# Fitting a minibinder to an Aureimonas DUF951 protein

The binder covers a surface built from the target's N-terminal loop, a short helix, and neighbouring strands that lead into a proline-containing loop. The target is a DUF951 domain-containing protein from Aureimonas, and the binder is an 88-residue helical miniprotein. All structures and effects here are model predictions, plausible but never measured.

Target sequence: MPRRDNIGLTLKQTHDLGMLIRVRCNMCRRTRHYHSADMLMLLGNIEVDSMMGRLKCEGCGLKDATEVYAVDPPASERQSIRVRTLTAIKIIRRPVWRED

Starting binder: MDREDFLYALERLQKYLAVFFSDENDLELFEKMLRHFKRNMEEHGEYSPEMDELLRELKELKDKKKNGEITIEELREESEALIEEKKQ

A model of the two together, with the target as the first chain:
Amino acid sequence: MPRRDNIGLTLKQTHDLGMLIRVRCNMCRRTRHYHSADMLMLLGNIEVDSMMGRLKCEGCGLKDATEVYAVDPPASERQSIRVRTLTAIKIIRRPVWRED
Amino acid sequence: MDREDFLYALERLQKYLAVFFSDENDLELFEKMLRHFKRNMEEHGEYSPEMDELLRELKELKDKKKNGEITIEELREESEALIEEKKQ
Repeated sequence: MPRRDNIGLTLKQTHDLGMLIRVRCNMCRRTRHYHSADMLMLLGNIEVDSMMGRLKCEGCGLKDATEVYAVDPPASERQSIRVRTLTAIKIIRRPVWRED
Repeated sequence: MDREDFLYALERLQKYLAVFFSDENDLELFEKMLRHFKRNMEEHGEYSPEMDELLRELKELKDKKKNGEITIEELREESEALIEEKKQ
């Protein structure tokens, strides 16, 4: 589990500050950057630390191998960062049944 | 830390303060934002003694507000002045 301290920042706070959300998979060692606004839309206004376990790694499929950080990279680094942008949310209907 | 990076860091810090003062946030958030700002800069190797001193001075202003020695408006004004001084 990551030891980085997101200090209780919420996704709205990170958005207001212009931060990025960095997600790293410990198994795949892959790092992705996202806009806070997109994560706010997906997950609601939760604390950044609460995002752990809610994001599935696209490489290994695991949810519990991800580390999540709110980051405010310097200007030089921001120019080279490719941020993933949310283009759509697909809704899957999963029925639940019972016998009466 | 070169001058361009230092000025960019000061502009980011001004944004942190603007967000704090535009919302009815408590002083705990003020200190949390400063601590996160410092940690983020250290991770990128862009931290400097001048920035550390500025962050310390901002925390001292926050403590004065917590102790009732200054008002929230004085905290805002003095914090903004400290940052502008460093931009000289």

Edits always name binder residues, and each step is compared with the running best, initially the starting binder.

## The edges of the binder's first two helices

What does Y8M+H36E do? Y8 rests on target P74 and A75 and hydrogen-bonds to R78, while H36 lies against N6, I7, L9, M19 and A70, bonding to the A70 backbone. The pair is predicted to be very damaging. No reliable pose emerges; placing a charge in the largely nonpolar pocket at 36 may contribute.

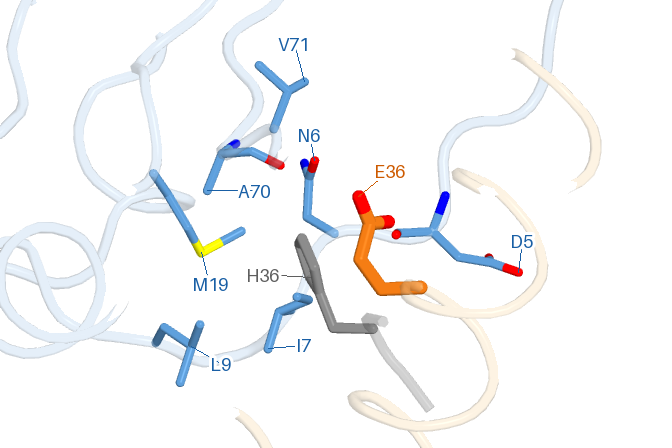
H36E near target I7, L9, M19 and A70, with the old side chain gray, the new one orange and target residues blue. In every panel, a dashed line is a polar contact in that particular model; the text goes by what most predictions agree on, which may be fewer bonds.

How does Y8V+R35A fare? Besides replacing Y8, it trims R35, which only grazes target D5 and I7. Binding is predicted to be much worse, and the model cannot place the binder confidently. Valine may be too short to cover the target's proline, though either edit could be responsible.

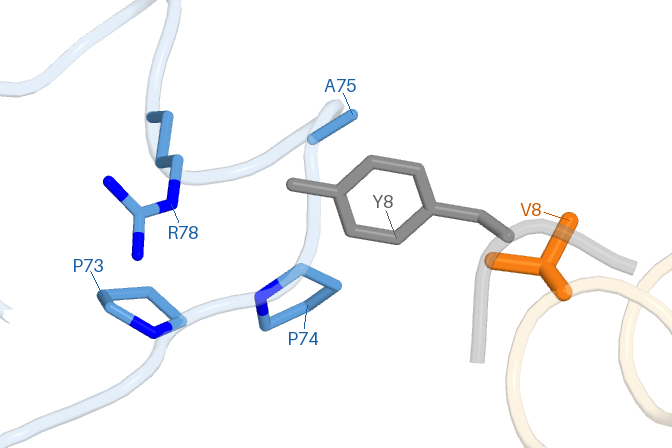
Y8V beside target P74, A75 and R78.

And Y8F+M33G? Y8 loses only its hydroxyl, and M33, which brushes target L17, loses its side chain. The predicted effect is strongly negative, with the docking uncertain. Glycine could destabilize the second helix, so the hydroxyl cannot be singled out.

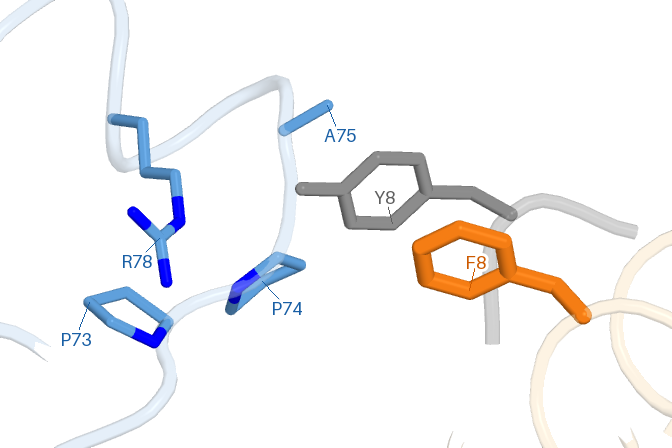
Y8F beside target P74, A75 and R78.

What follows from K15R? The lysine makes only slight contact with target D16 and L17. The edit is predicted to improve binding and enters the running best. R15 forms a salt bridge with target D72, plausibly through arginine's longer reach. Binder R12 also gains a hydrogen bond to the target's P73 backbone, while its bond to L17 and Y8's bond to R78 disappear.

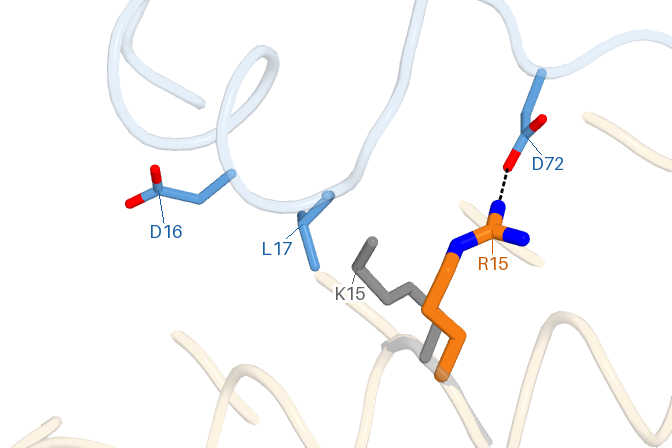
K15R with target D16, L17 and D72.

## Around the target's loops

What is the effect of R39E+H44L? R39 bonds to the target's D5 backbone and leans on I7; H44 bonds to R22 and touches V71, P73 and P74. This is a far poorer predicted binder, with no dependable pose. Glutamate cannot donate arginine's hydrogen bond, and leucine cannot bond to R22, so both may cost something.

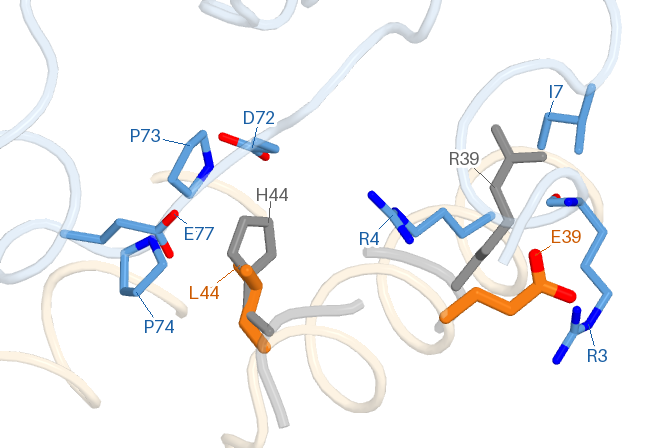
R39E+H44L among target R4, I7, P73 and P74.

How about R12H+H44W? R12 forms a salt bridge with target D72 and bonds to the P73 backbone, close to where H44 sits. The combination is predicted to impair binding severely, and the binder's position becomes unclear. Histidine is shorter and mostly uncharged, so the salt bridge may be lost; tryptophan's share is unknown.

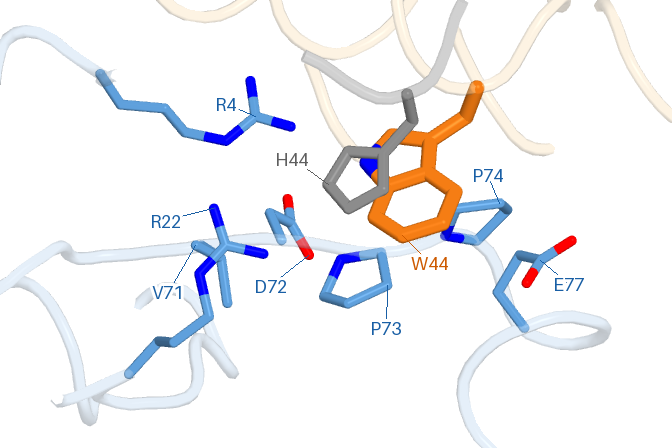
H44W near target R22, V71, P73 and P74.

What happens with M33Y+N40P? M33 now lies against target L17, and N40 touches D72 and bonds to its backbone. Much worse binding is predicted, without a trustworthy arrangement. Proline probably disrupts the helix, although the bulky tyrosine could also interfere.

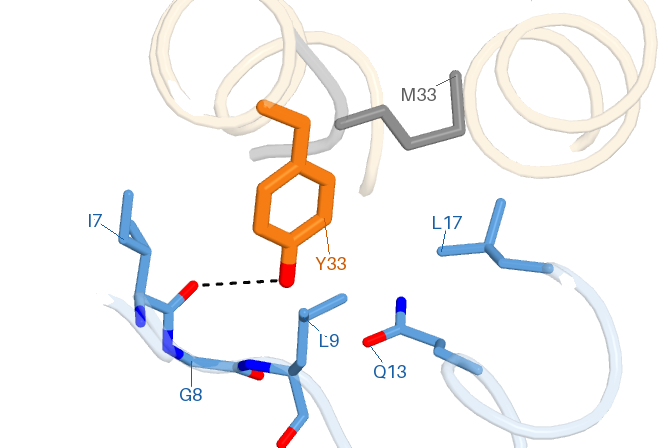
M33Y near target L9, Q13 and L17.

Where does R12Q+E43Q lead? Both old residues make salt bridges, R12 with target D72 and E43 with target R4. The predicted effect is sharply negative, and no convincing complex forms in the model. Neutral glutamines can preserve neither charge pair, a likely reason.

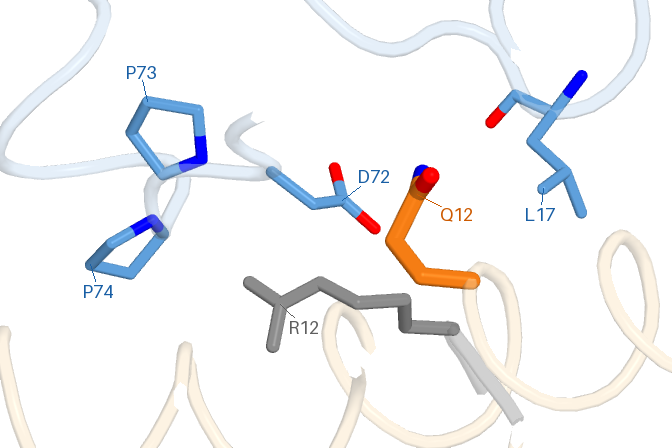
R12Q beside target L17, D72 and P73.

What about R39K alone? It keeps the charge of the arginine that contacts target I7 and the D5 backbone. The edit is predicted to be highly damaging. Lysine forms a salt bridge with target D5 but gives up those contacts, and binder E43 loses its pairing with R4. Arginine's broad, hydrogen-bonding tip seems to matter beyond its charge.

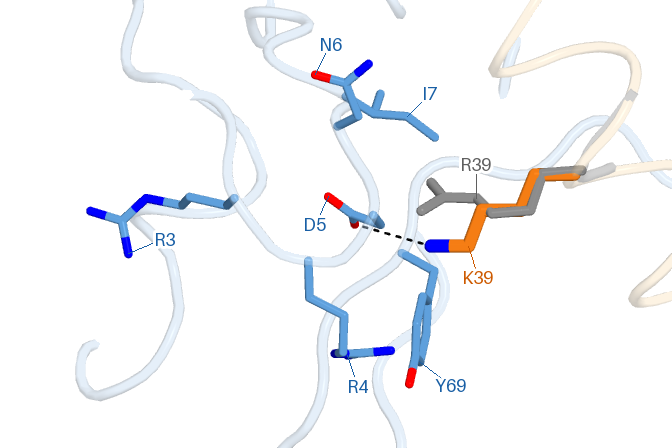
R39K with target R4, D5 and I7.

## The centre of the interface

How does Y16E+V19I compare? Y16 covers target L17 and M19 and hydrogen-bonds to D72, while V19 meets target D16 and L17. The variant is predicted to bind far worse and has no well-defined pose. Glutamate removes aromatic packing and brings negative charge near D72, probably a greater disturbance than isoleucine's extra carbon.

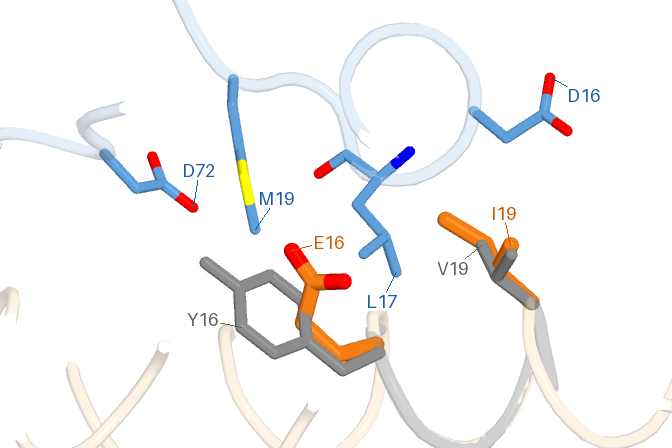
Y16E+V19I laid onto the earlier design's pose, with target D16, L17, M19 and D72.

What does H36N+F37K bring? H36 contacts target L9, M19 and A70, whereas F37 has no lasting target contact. The pair is predicted to be strongly advantageous, and both edits join the running best.

N36 keeps the bond to the A70 backbone and nestles against I7 and L9; K37 makes no steady contact. Binder D5 now touches target P74 and bonds to the A75 and S76 backbone, while R15's salt bridge and R12's bond to P73 vanish. A smaller residue at 36 may let the binder settle differently, but the edits' contributions cannot be separated.

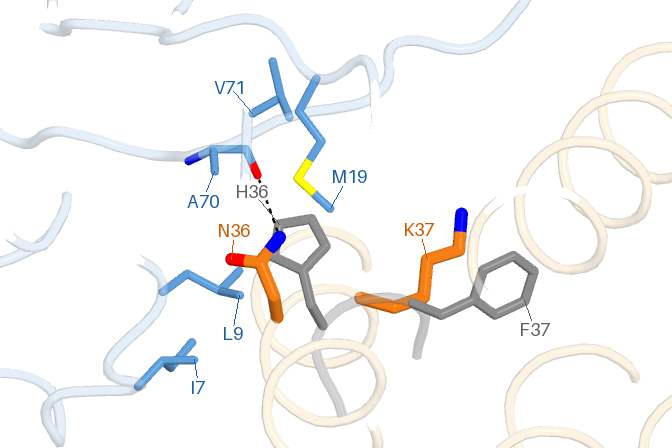
H36N+F37K with target I7, L9, M19 and A70.

## The rim and the polar contacts

What comes of D5S+L29F? Binder D5 holds the target's P74 to S76 stretch, and L29 touches Q13. The result is a much poorer predicted binder. F29 spreads across target L9, Q13 and L17, but S5 loses steady contact. The added packing may fail to repay the lost hydrogen bonds, or may itself crowd the site.

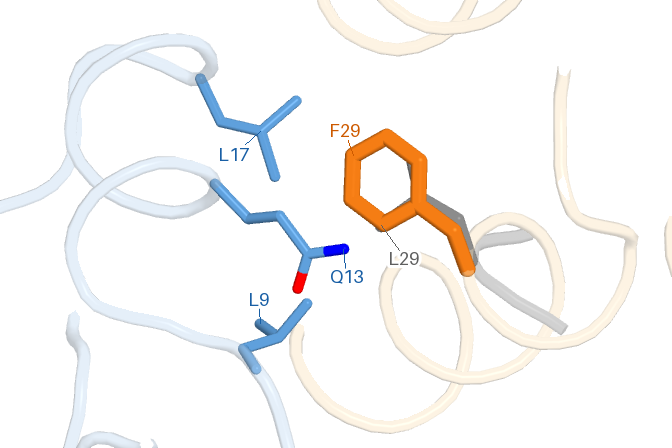
L29F against target L9, Q13 and L17.

And H44Y+E50R? H44 hydrogen-bonds to target R22, while E50, in the third helix, has no regular target partner. The pair is predicted to be tolerated, with little change, and is not carried forward. Y44 lies on target P73, P74 and E77, binder E43 pairs with R22, and R50 remains unengaged. These contacts may offset the lost bond.

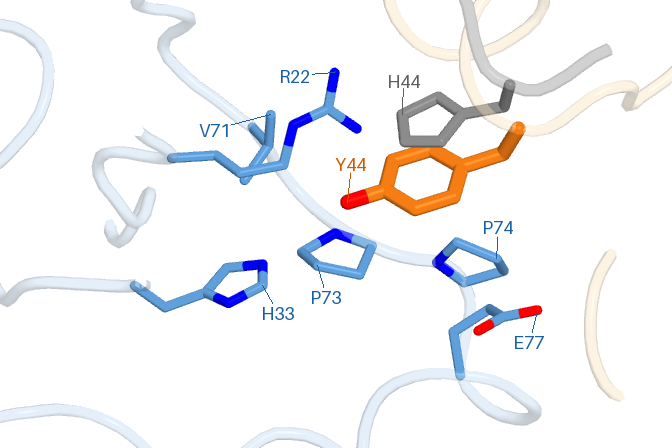
H44Y near target R22, P73, P74 and E77.

How does D5L+R39N turn out? Alongside the edit to binder D5, it replaces R39, which now contacts target R4, I7 and Y69, bonds to the D5 backbone and pairs with D49. Binding is predicted to be greatly impaired. L5 merely skims target S76 and N39 has no stable partner, suggesting that both ends of the interface lose their hold.

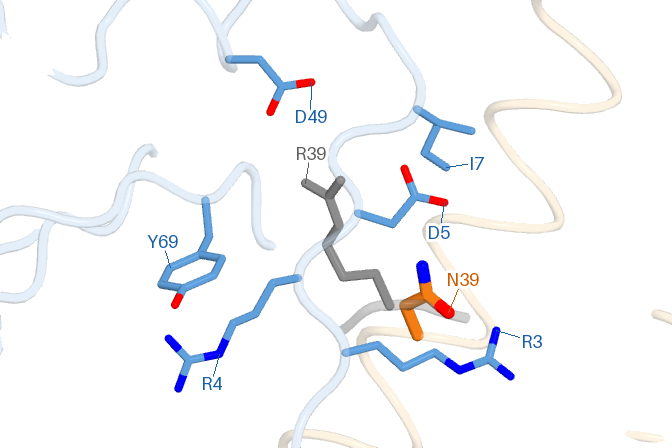
R39N with target R4, D5, I7, D49 and Y69.

What does N40W change? The asparagine now hydrogen-bonds to the target's A70 backbone. The edit is predicted to bind worse. Tryptophan meets target R22 and V71, but the backbone bond goes, as does binder E43's packing on Y69. Extra bulk seems a poor substitute for a well-placed amide.

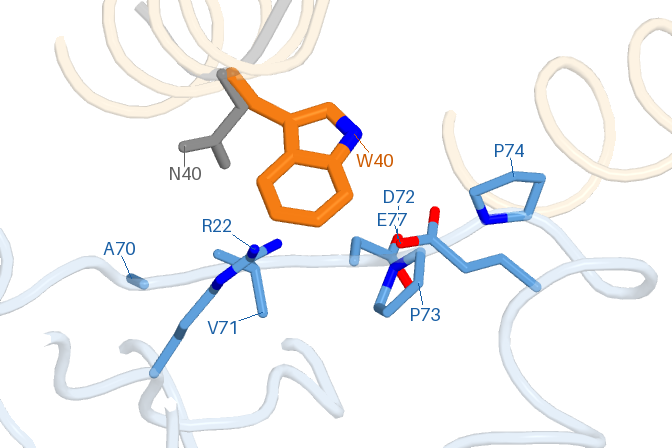
W40 replacing N40 near target R22, A70 and V71.

## The second and third helices

How does L29H+N36W fare? L29 adjoins target Q13, and N36 sits against I7 and L9 while bonding to A70. The predicted effect is heavily negative, leaving the pose unresolved. Tryptophan may overfill the pocket, though H29 could contribute too.

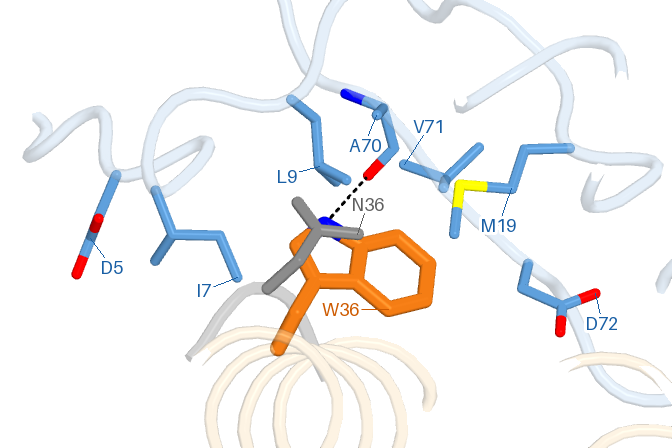
N36W among target I7, L9, M19 and A70.

What is the effect of R56D? This third-helix arginine makes no persistent contact with the target. Predicted binding is essentially unchanged, and the running best stays. Aspartate makes no contact either, which probably explains why the charge reversal is tolerated.

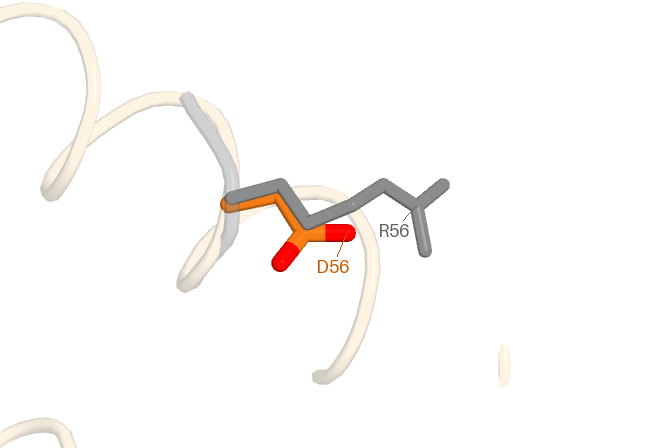
R56D, with no target residue close enough to be drawn.

## What this target wants

The best design carries K15R+H36N+F37K. It is a far better predicted binder than the start, with a confidently modelled interface.

Final binder: MDREDFLYALERLQRYLAVFFSDENDLELFEKMLRNKKRNMEEHGEYSPEMDELLRELKELKDKKKNGEITIEELREESEALIEEKKQ

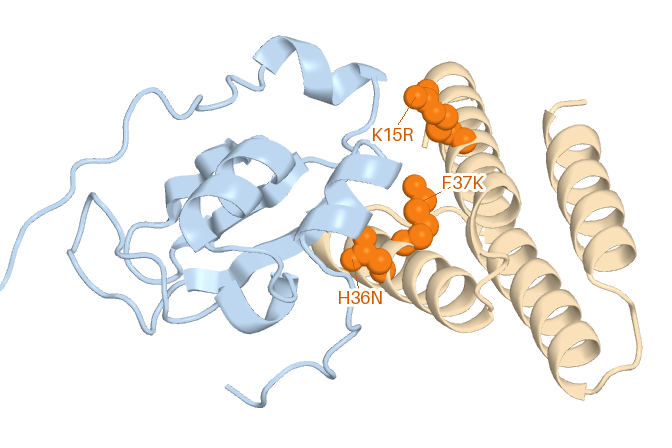
The final complex, with the target pale blue, the binder pale orange and side chains that differ from the start as orange spheres.

On the binder's first helix, the predictions favor aspartate at 5 for hydrogen bonds to target A75 and S76, tyrosine at 8 over P74, arginine at 12 for D72, and tyrosine at 16 across L17 and M19. These preferences rest on contacts and paired edits. Arginine at 15 helps on its own, though its salt bridge does not persist.

On the second helix, they favor compact amides at 36 and 40 that bond to the target's A70 backbone, with N36 supported only alongside K37. Position 39 calls specifically for arginine, while K32 and R35 help cover target I7. Position 44 accepts tyrosine when paired with E50R, and 56 tolerates a charge reversal.

The predictions argue against lysine at 39 and tryptophan at 40. More tentatively, they discourage bulk or negative charge at 36, removing the charge at 5 or 12, and putting glycine or proline within the second helix.